Mutating a helical minibinder against a PadR family regulator

The starting design was a small helical protein that lay against a PadR family transcriptional regulator from Actinomycetes, making most of its contacts through its second and third helices. All structures and changes in binding described here were computed, and none was observed in an experiment.

Target sequence: MVHDVPGAGHLGVERRTEAGAAAAPRHTLSLTAEGCAELRRRLAAPTDVDIRDGSRFFVLLAFLAHLADPAAQATVLQRRLDFLSGPASFFHAGNRPLRAEDQPDPFRRGMLTIARAQSRAEKRWLTDTIAELRS

Starting design: MSRYRRRVREVIEKFSDEVKSVRSREDKEELADWLLNQVYALIKGEEGKPVPAEAIREINRIVEEELDELLRR

This is the structural model for those sequences.
């Protein structure tokens, strides 16, 4: 979904100095008119990977306001919501939910616990925001 | 009341062993998310289209209500 603006040595959407890890964010990013038009085209037609990969989707969210079209914004969000809600979730083995207590070690338990908490929070935000955009 | 409550109850009954195994708040949250996904799949399969966001919100509310009542917490 994302493209970086020129001047990578002093810019960053998600790179260079610290990909959002800095204690104080640096706000050096600016886009040309051509860069803004390209961003809007990519926002309007995100790829399946942009929807399925959480890091890619988060970058998409960071710029979604530039689309300036609530219906288009809601459509993008609905695709992510469908992905998170679907039966293809990695939260199950066959017809049974994976349980944190059944994982073989605390690190696998942590992966599952964290992923579920993120999914629940994201689904709640998505449902509320889509409703708001479509009201 | 809600047109989704019967479906939620059906799904909860299907996973009644899992409900009986709930021992913690984390267990309940895991199960609630699983139940929501199961109900979503049923509704989507019946309607042949994605479940609207407001319907997902309502289904989630019902799942939480029904689980809370069964677990009496």

On binder helix 2, D27, E29, E30 and D33 paired with the target's R99, R120, R116 and K123, respectively, while W34 rested against a target loop. On helix 3, A53 and I56 packed against the target's helices. Throughout, residues numbered 78 or higher belong to the target and the rest to the binder. Each variant was compared with the working design, the best found up to that point.

The first mutation, E26->N, replaced a helix 2 glutamate that grazed the target's A100 and T113. The prediction was essentially level. Asparagine still brushed A100, and E30 gained a hydrogen bond to the A100 backbone, but the mutation was set aside.

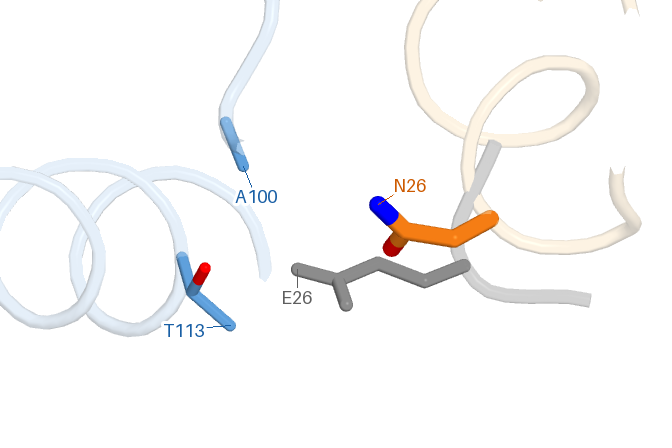
E26->N near target A100 and T113, with the old side chain gray, the new one orange and target residues blue. Only one of the repeated predictions is pictured each time, with dashes for its possible hydrogen bonds; the text follows the consensus of the predictions, so the two can differ.

E26->D shortened the same side chain while keeping its charge. Again the variant came out about even and was not kept. Aspartate made no steady contact, suggesting that this position contributed little.

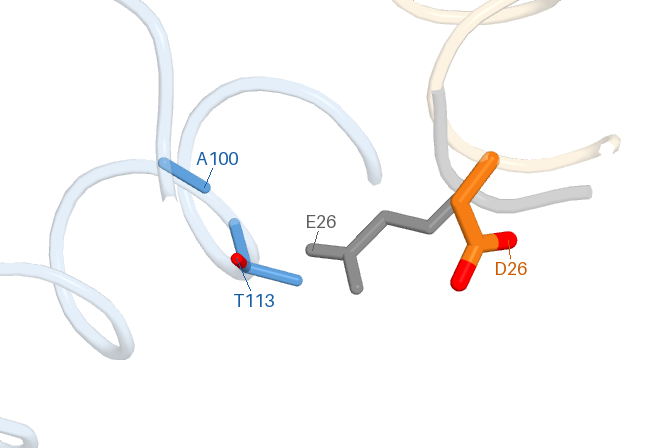
E26->D near target A100 and T113.

The next variant combined E29->Q, D33->M and I56->Q. Both acids had met the target's R120, D33 had also paired with K123, and I56 had packed against L81 and T127. It came out far behind in the prediction, with no reliable binding pose. Losing salt bridges and making a hydrophobic contact polar could each have hurt.

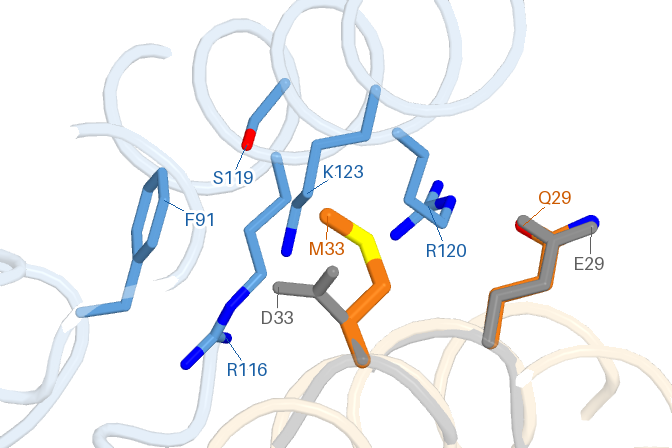
D33->M and E29->Q, laid onto the earlier pose, near target R116, R120 and K123.

A53->L enlarged a helix 3 residue that sat against the target's T127 and I130. This variant fell behind, and the model could not place it with confidence. There was probably too little room for leucine.

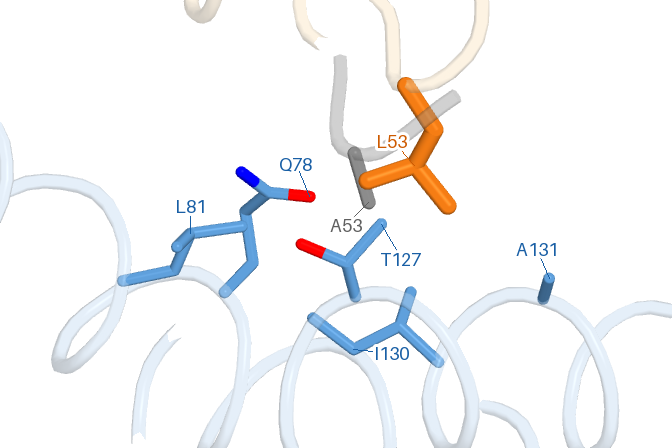
A53->L near target L81, T127 and I130.

N37->H altered a helix 2 residue that touched the target's S85 and hydrogen-bonded to K123. It came out ahead in the prediction and became the working design. Histidine hydrogen-bonded to the backbone of S85 and G86 and packed against F90, while E30 gained a bond to the A100 backbone. A ring able to both pack and hydrogen-bond seemed to suit the start of this target loop.

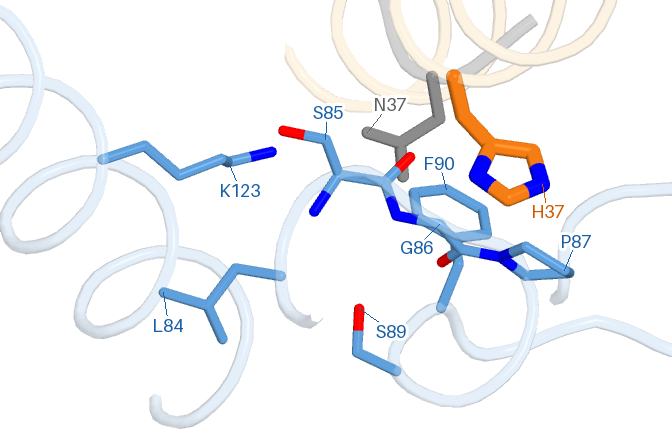
N37->H near target S85, G86, F90 and K123.

E30->D was paired with V51->I. E30 had engaged the target's R116 and A100, and V51, in a binder loop, had bonded through its backbone to Q78. The prediction put the pair behind. The Q78 bond survived, and aspartate paired with R116 and R120, but the A100 bond disappeared, as did a salt bridge between binder K44 and target D82. Aspartate may have been too short, although neither mutation was tested alone.

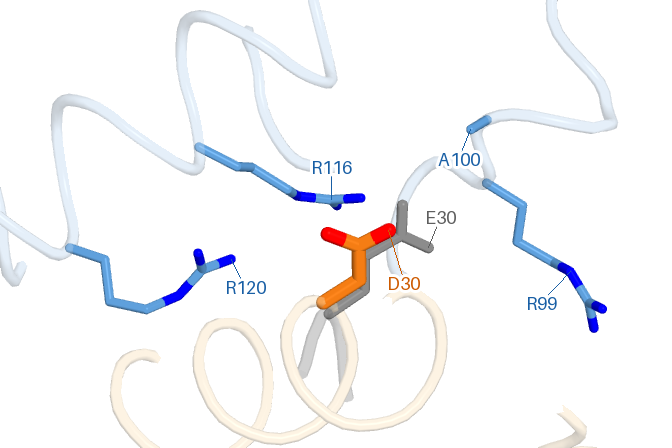
E30->D near target A100, R116 and R120.

E30->A, A53->K and I56->H changed the partners of the target's R116, I130 and L81, respectively. The variant finished far behind, without a dependable pose. Plausibly it suffered both from the missing carboxylate and from placing large polar groups against hydrophobic side chains.

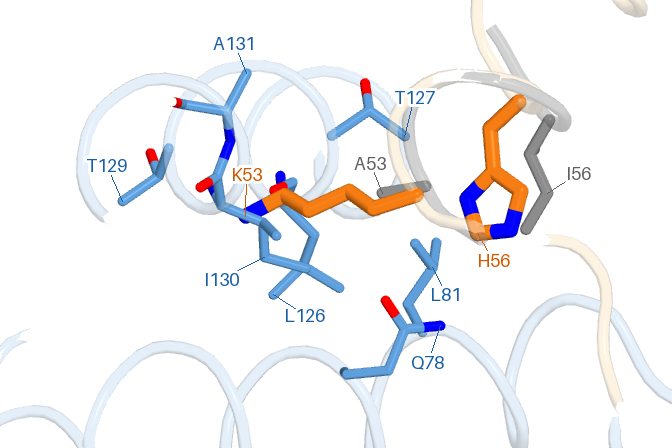
A53->K and I56->H, laid onto the earlier pose, near target L81, T127 and I130.

Next came H37->Y, A53->G and R57->K, at residues that had contacted the target's S85 and its adjoining loop, I130 and D128, respectively. Predicted binding dropped far behind, and the pose was uncertain. Tyrosine cannot reproduce histidine's hydrogen-bonding geometry, glycine tends to destabilize helices, and lysine has less reach than arginine, so any of them might have contributed.

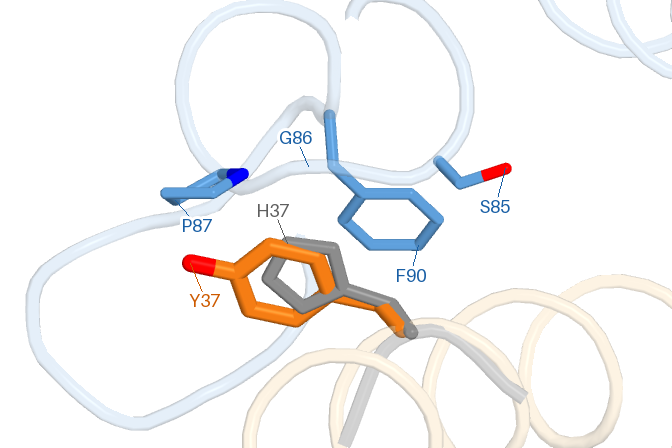
H37->Y, laid onto the earlier pose, near target S85, G86 and F90.

F15->L, on helix 1, was combined with E30->Q and V51->L. F15 had only skimmed the target's N95, whereas E30 had held R116 and A100, and V51 had bonded to Q78. This variant trailed the working design and had no trustworthy pose. Neutralizing E30 was a possible cause, but was not isolated.

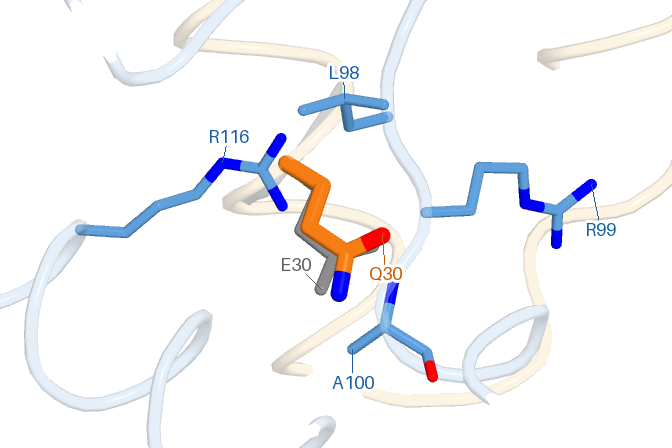
E30->Q near target R99, A100 and R116.

W34->Y replaced the tryptophan lying against the target's F90, H92, N95, R96 and P97. The mutation came out behind in the prediction, leaving the binder's placement in doubt. Tyrosine's smaller ring probably could not cover the loop as the indole had.

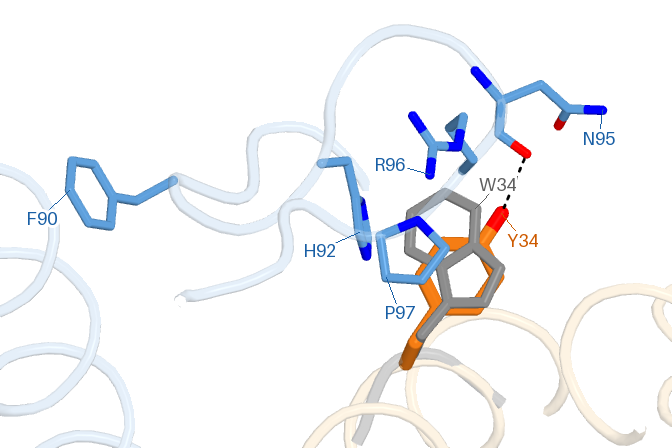
W34->Y near target F90, H92, N95, R96 and P97.

E18->N, E29->M and R57->K followed. E18, on helix 1, had paired with the target's R96 and touched P97, E29 had lain against R120, and R57 had paired with D128. Together they landed far behind, with no convincing pose. Removing acids beside target arginines likely cost attraction, though the lysine may have shared the blame.

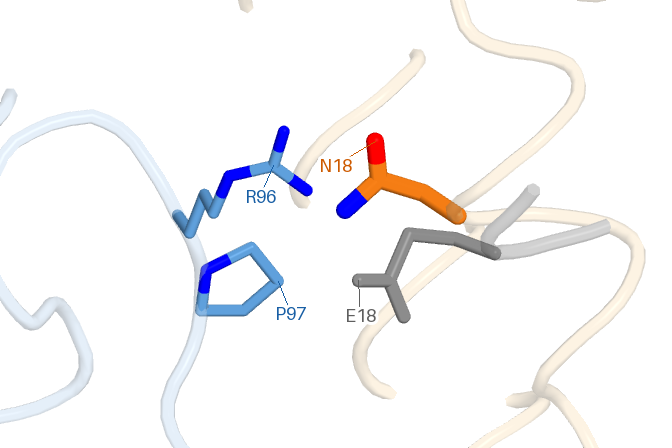
E18->N near target R96 and P97.

E26->N returned alongside L36->E on helix 2. E26 now had no steady contact, and L36 only grazed the target's K123. The pair came out ahead in the prediction, and both were carried forward. E36 formed a salt bridge with R120, and N26 brushed A100 and T113. Elsewhere, D33 gained packing on R116 and I56 on T127, while Y40 and K44 lost their bonds to D82. Because E26->N had earlier made little difference, the new acid beside a basic patch was the likelier contributor.

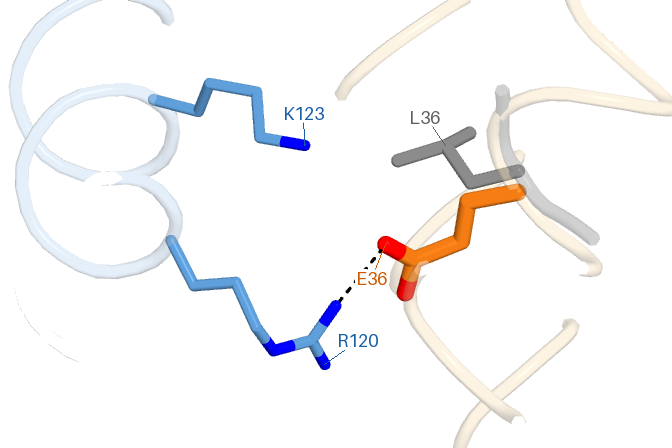
L36->E near target R120 and K123.

E54->N changed a helix 3 residue with no steady target contact. The prediction hardly moved, and the mutation was dropped. Asparagine found no partner either.

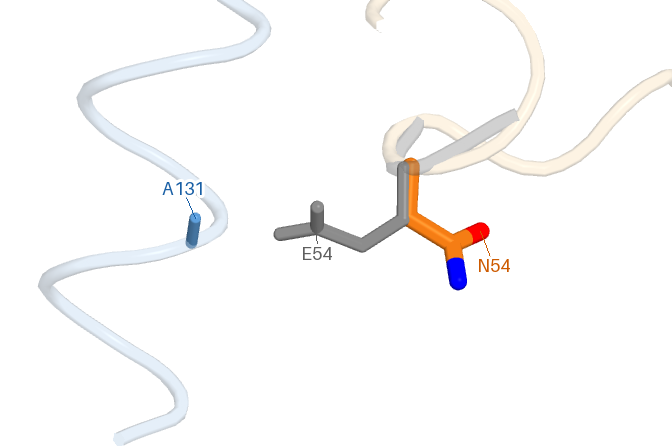
E54->N near target A131.

K44->R altered a helix 2 lysine that by now had no lasting contact with the target. The prediction placed it ahead, making it the working design. Arginine hydrogen-bonded to the S85 backbone and packed against G86. With charge unchanged, the gain probably came from the reach and hydrogen-bonding capacity of the guanidinium group.

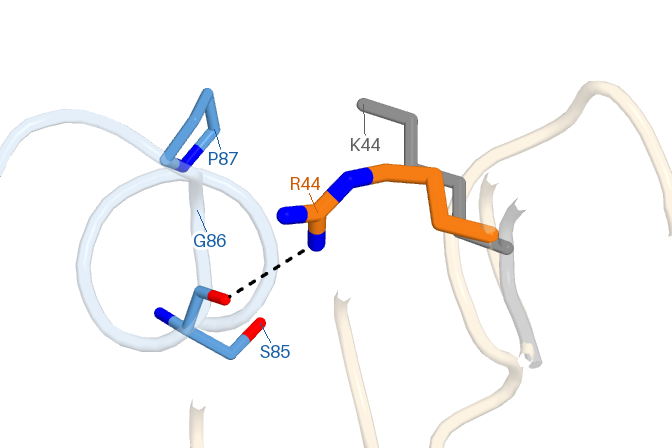
K44->R near target S85, G86 and P87.

A32->V and A53->R enlarged two alanines, one barely reaching the target's R120 and the other packed against I130. The variant fell far behind and could not be positioned reliably. Crowding at position 53 would agree with the leucine result, though valine, a poor helix former, may have added to the loss.

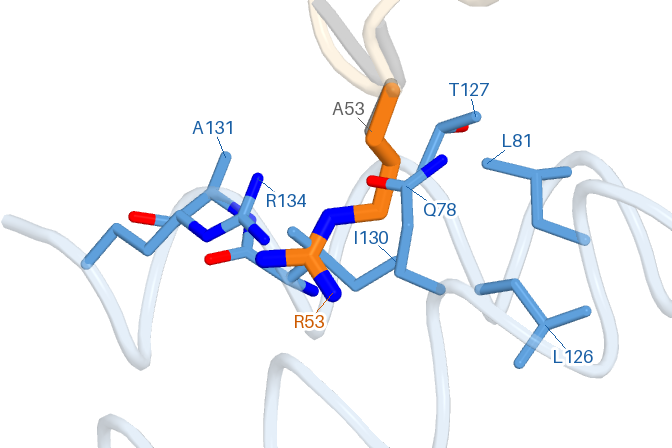
A53->R, laid onto the earlier pose, near target T127, I130 and R134.

R23->K in a loop, L42->A on helix 2 and N60->D on helix 3 all changed residues without steady target contacts. This combination came out ahead in the prediction, and all three were kept. D60 formed a salt bridge with the target's K123, which also gained contacts with E36, Y40 and I56 while losing its bridge to D33. K23 and A42 made no steady contact. The reorganization around K123 offered a likely explanation, but no single mutation could be credited.

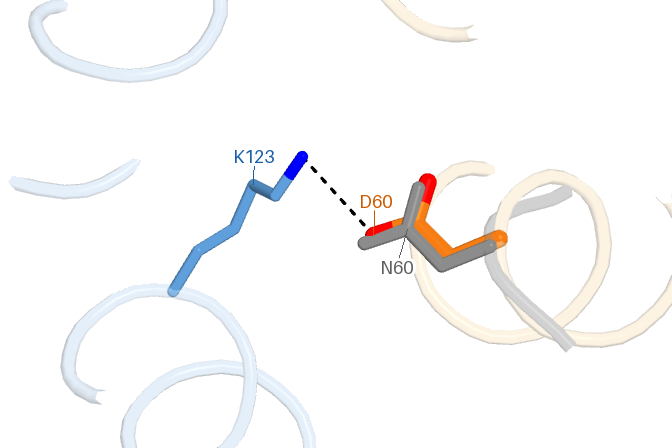
N60->D near target K123.

E30->R, E36->F and A53->E were applied together. E30 had paired with the target's R99 and R116, E36 with R120 and K123, and A53 had touched I130. The variant came out far behind, in a different pose. There R30 met F90 and P97, F36 lay against R120, and E53 paired with R124. Stripping acids from the basic patch and adding a positive charge probably disfavored the original arrangement.

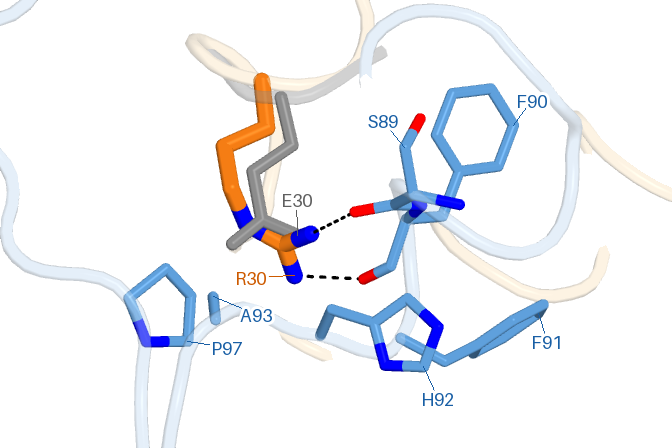
E30->R near target F90 and P97, with the old binder laid onto the new pose.

The best design overall carried R23->K, E26->N, L36->E, N37->H, L42->A, K44->R and N60->D. It came out far ahead of the start in the prediction, with a confidently modelled interface.

Final design: MSRYRRRVREVIEKFSDEVKSVKSRNDKEELADWLEHQVYAAIRGEEGKPVPAEAIREIDRIVEEELDELLRR

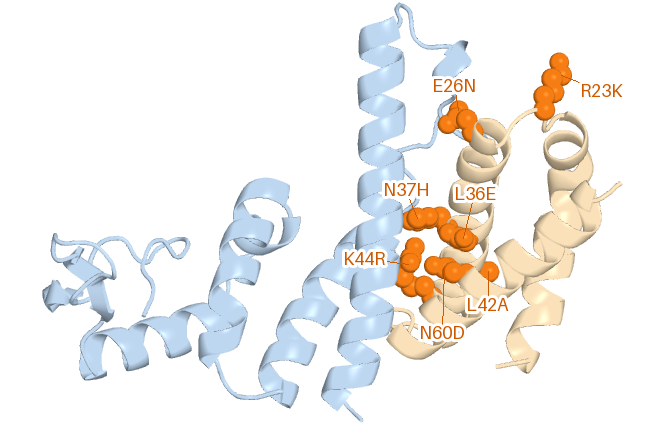
The final complex, with the target pale blue, the binder pale orange and side chains that differ from the start as orange spheres.

For this target, the predictions favored acids at binder positions 27, 29, 30, 33, 36 and 60, facing the target's R99, R116, R120 and K123. They favored tryptophan at 34 against the loop from H92 to P97, and hydrogen-bond donors reaching the target backbone around L84 and S85, supplied by histidine at 37 and arginine at 44. In the final model, Y40 also bonded to K123. On helix 3, the preferred arrangement was alanine at 53 against I130, a hydrophobic residue at 56 against L81, and arginine at 57 beside D128, although positions 56 and 57, like the original acids, were never changed alone. Positions 26 and 54 tolerated the substitutions tried. The predictions argued against enlarging residue 53, shrinking the ring at 34, and removing or reversing the negative charge facing the target's basic patch.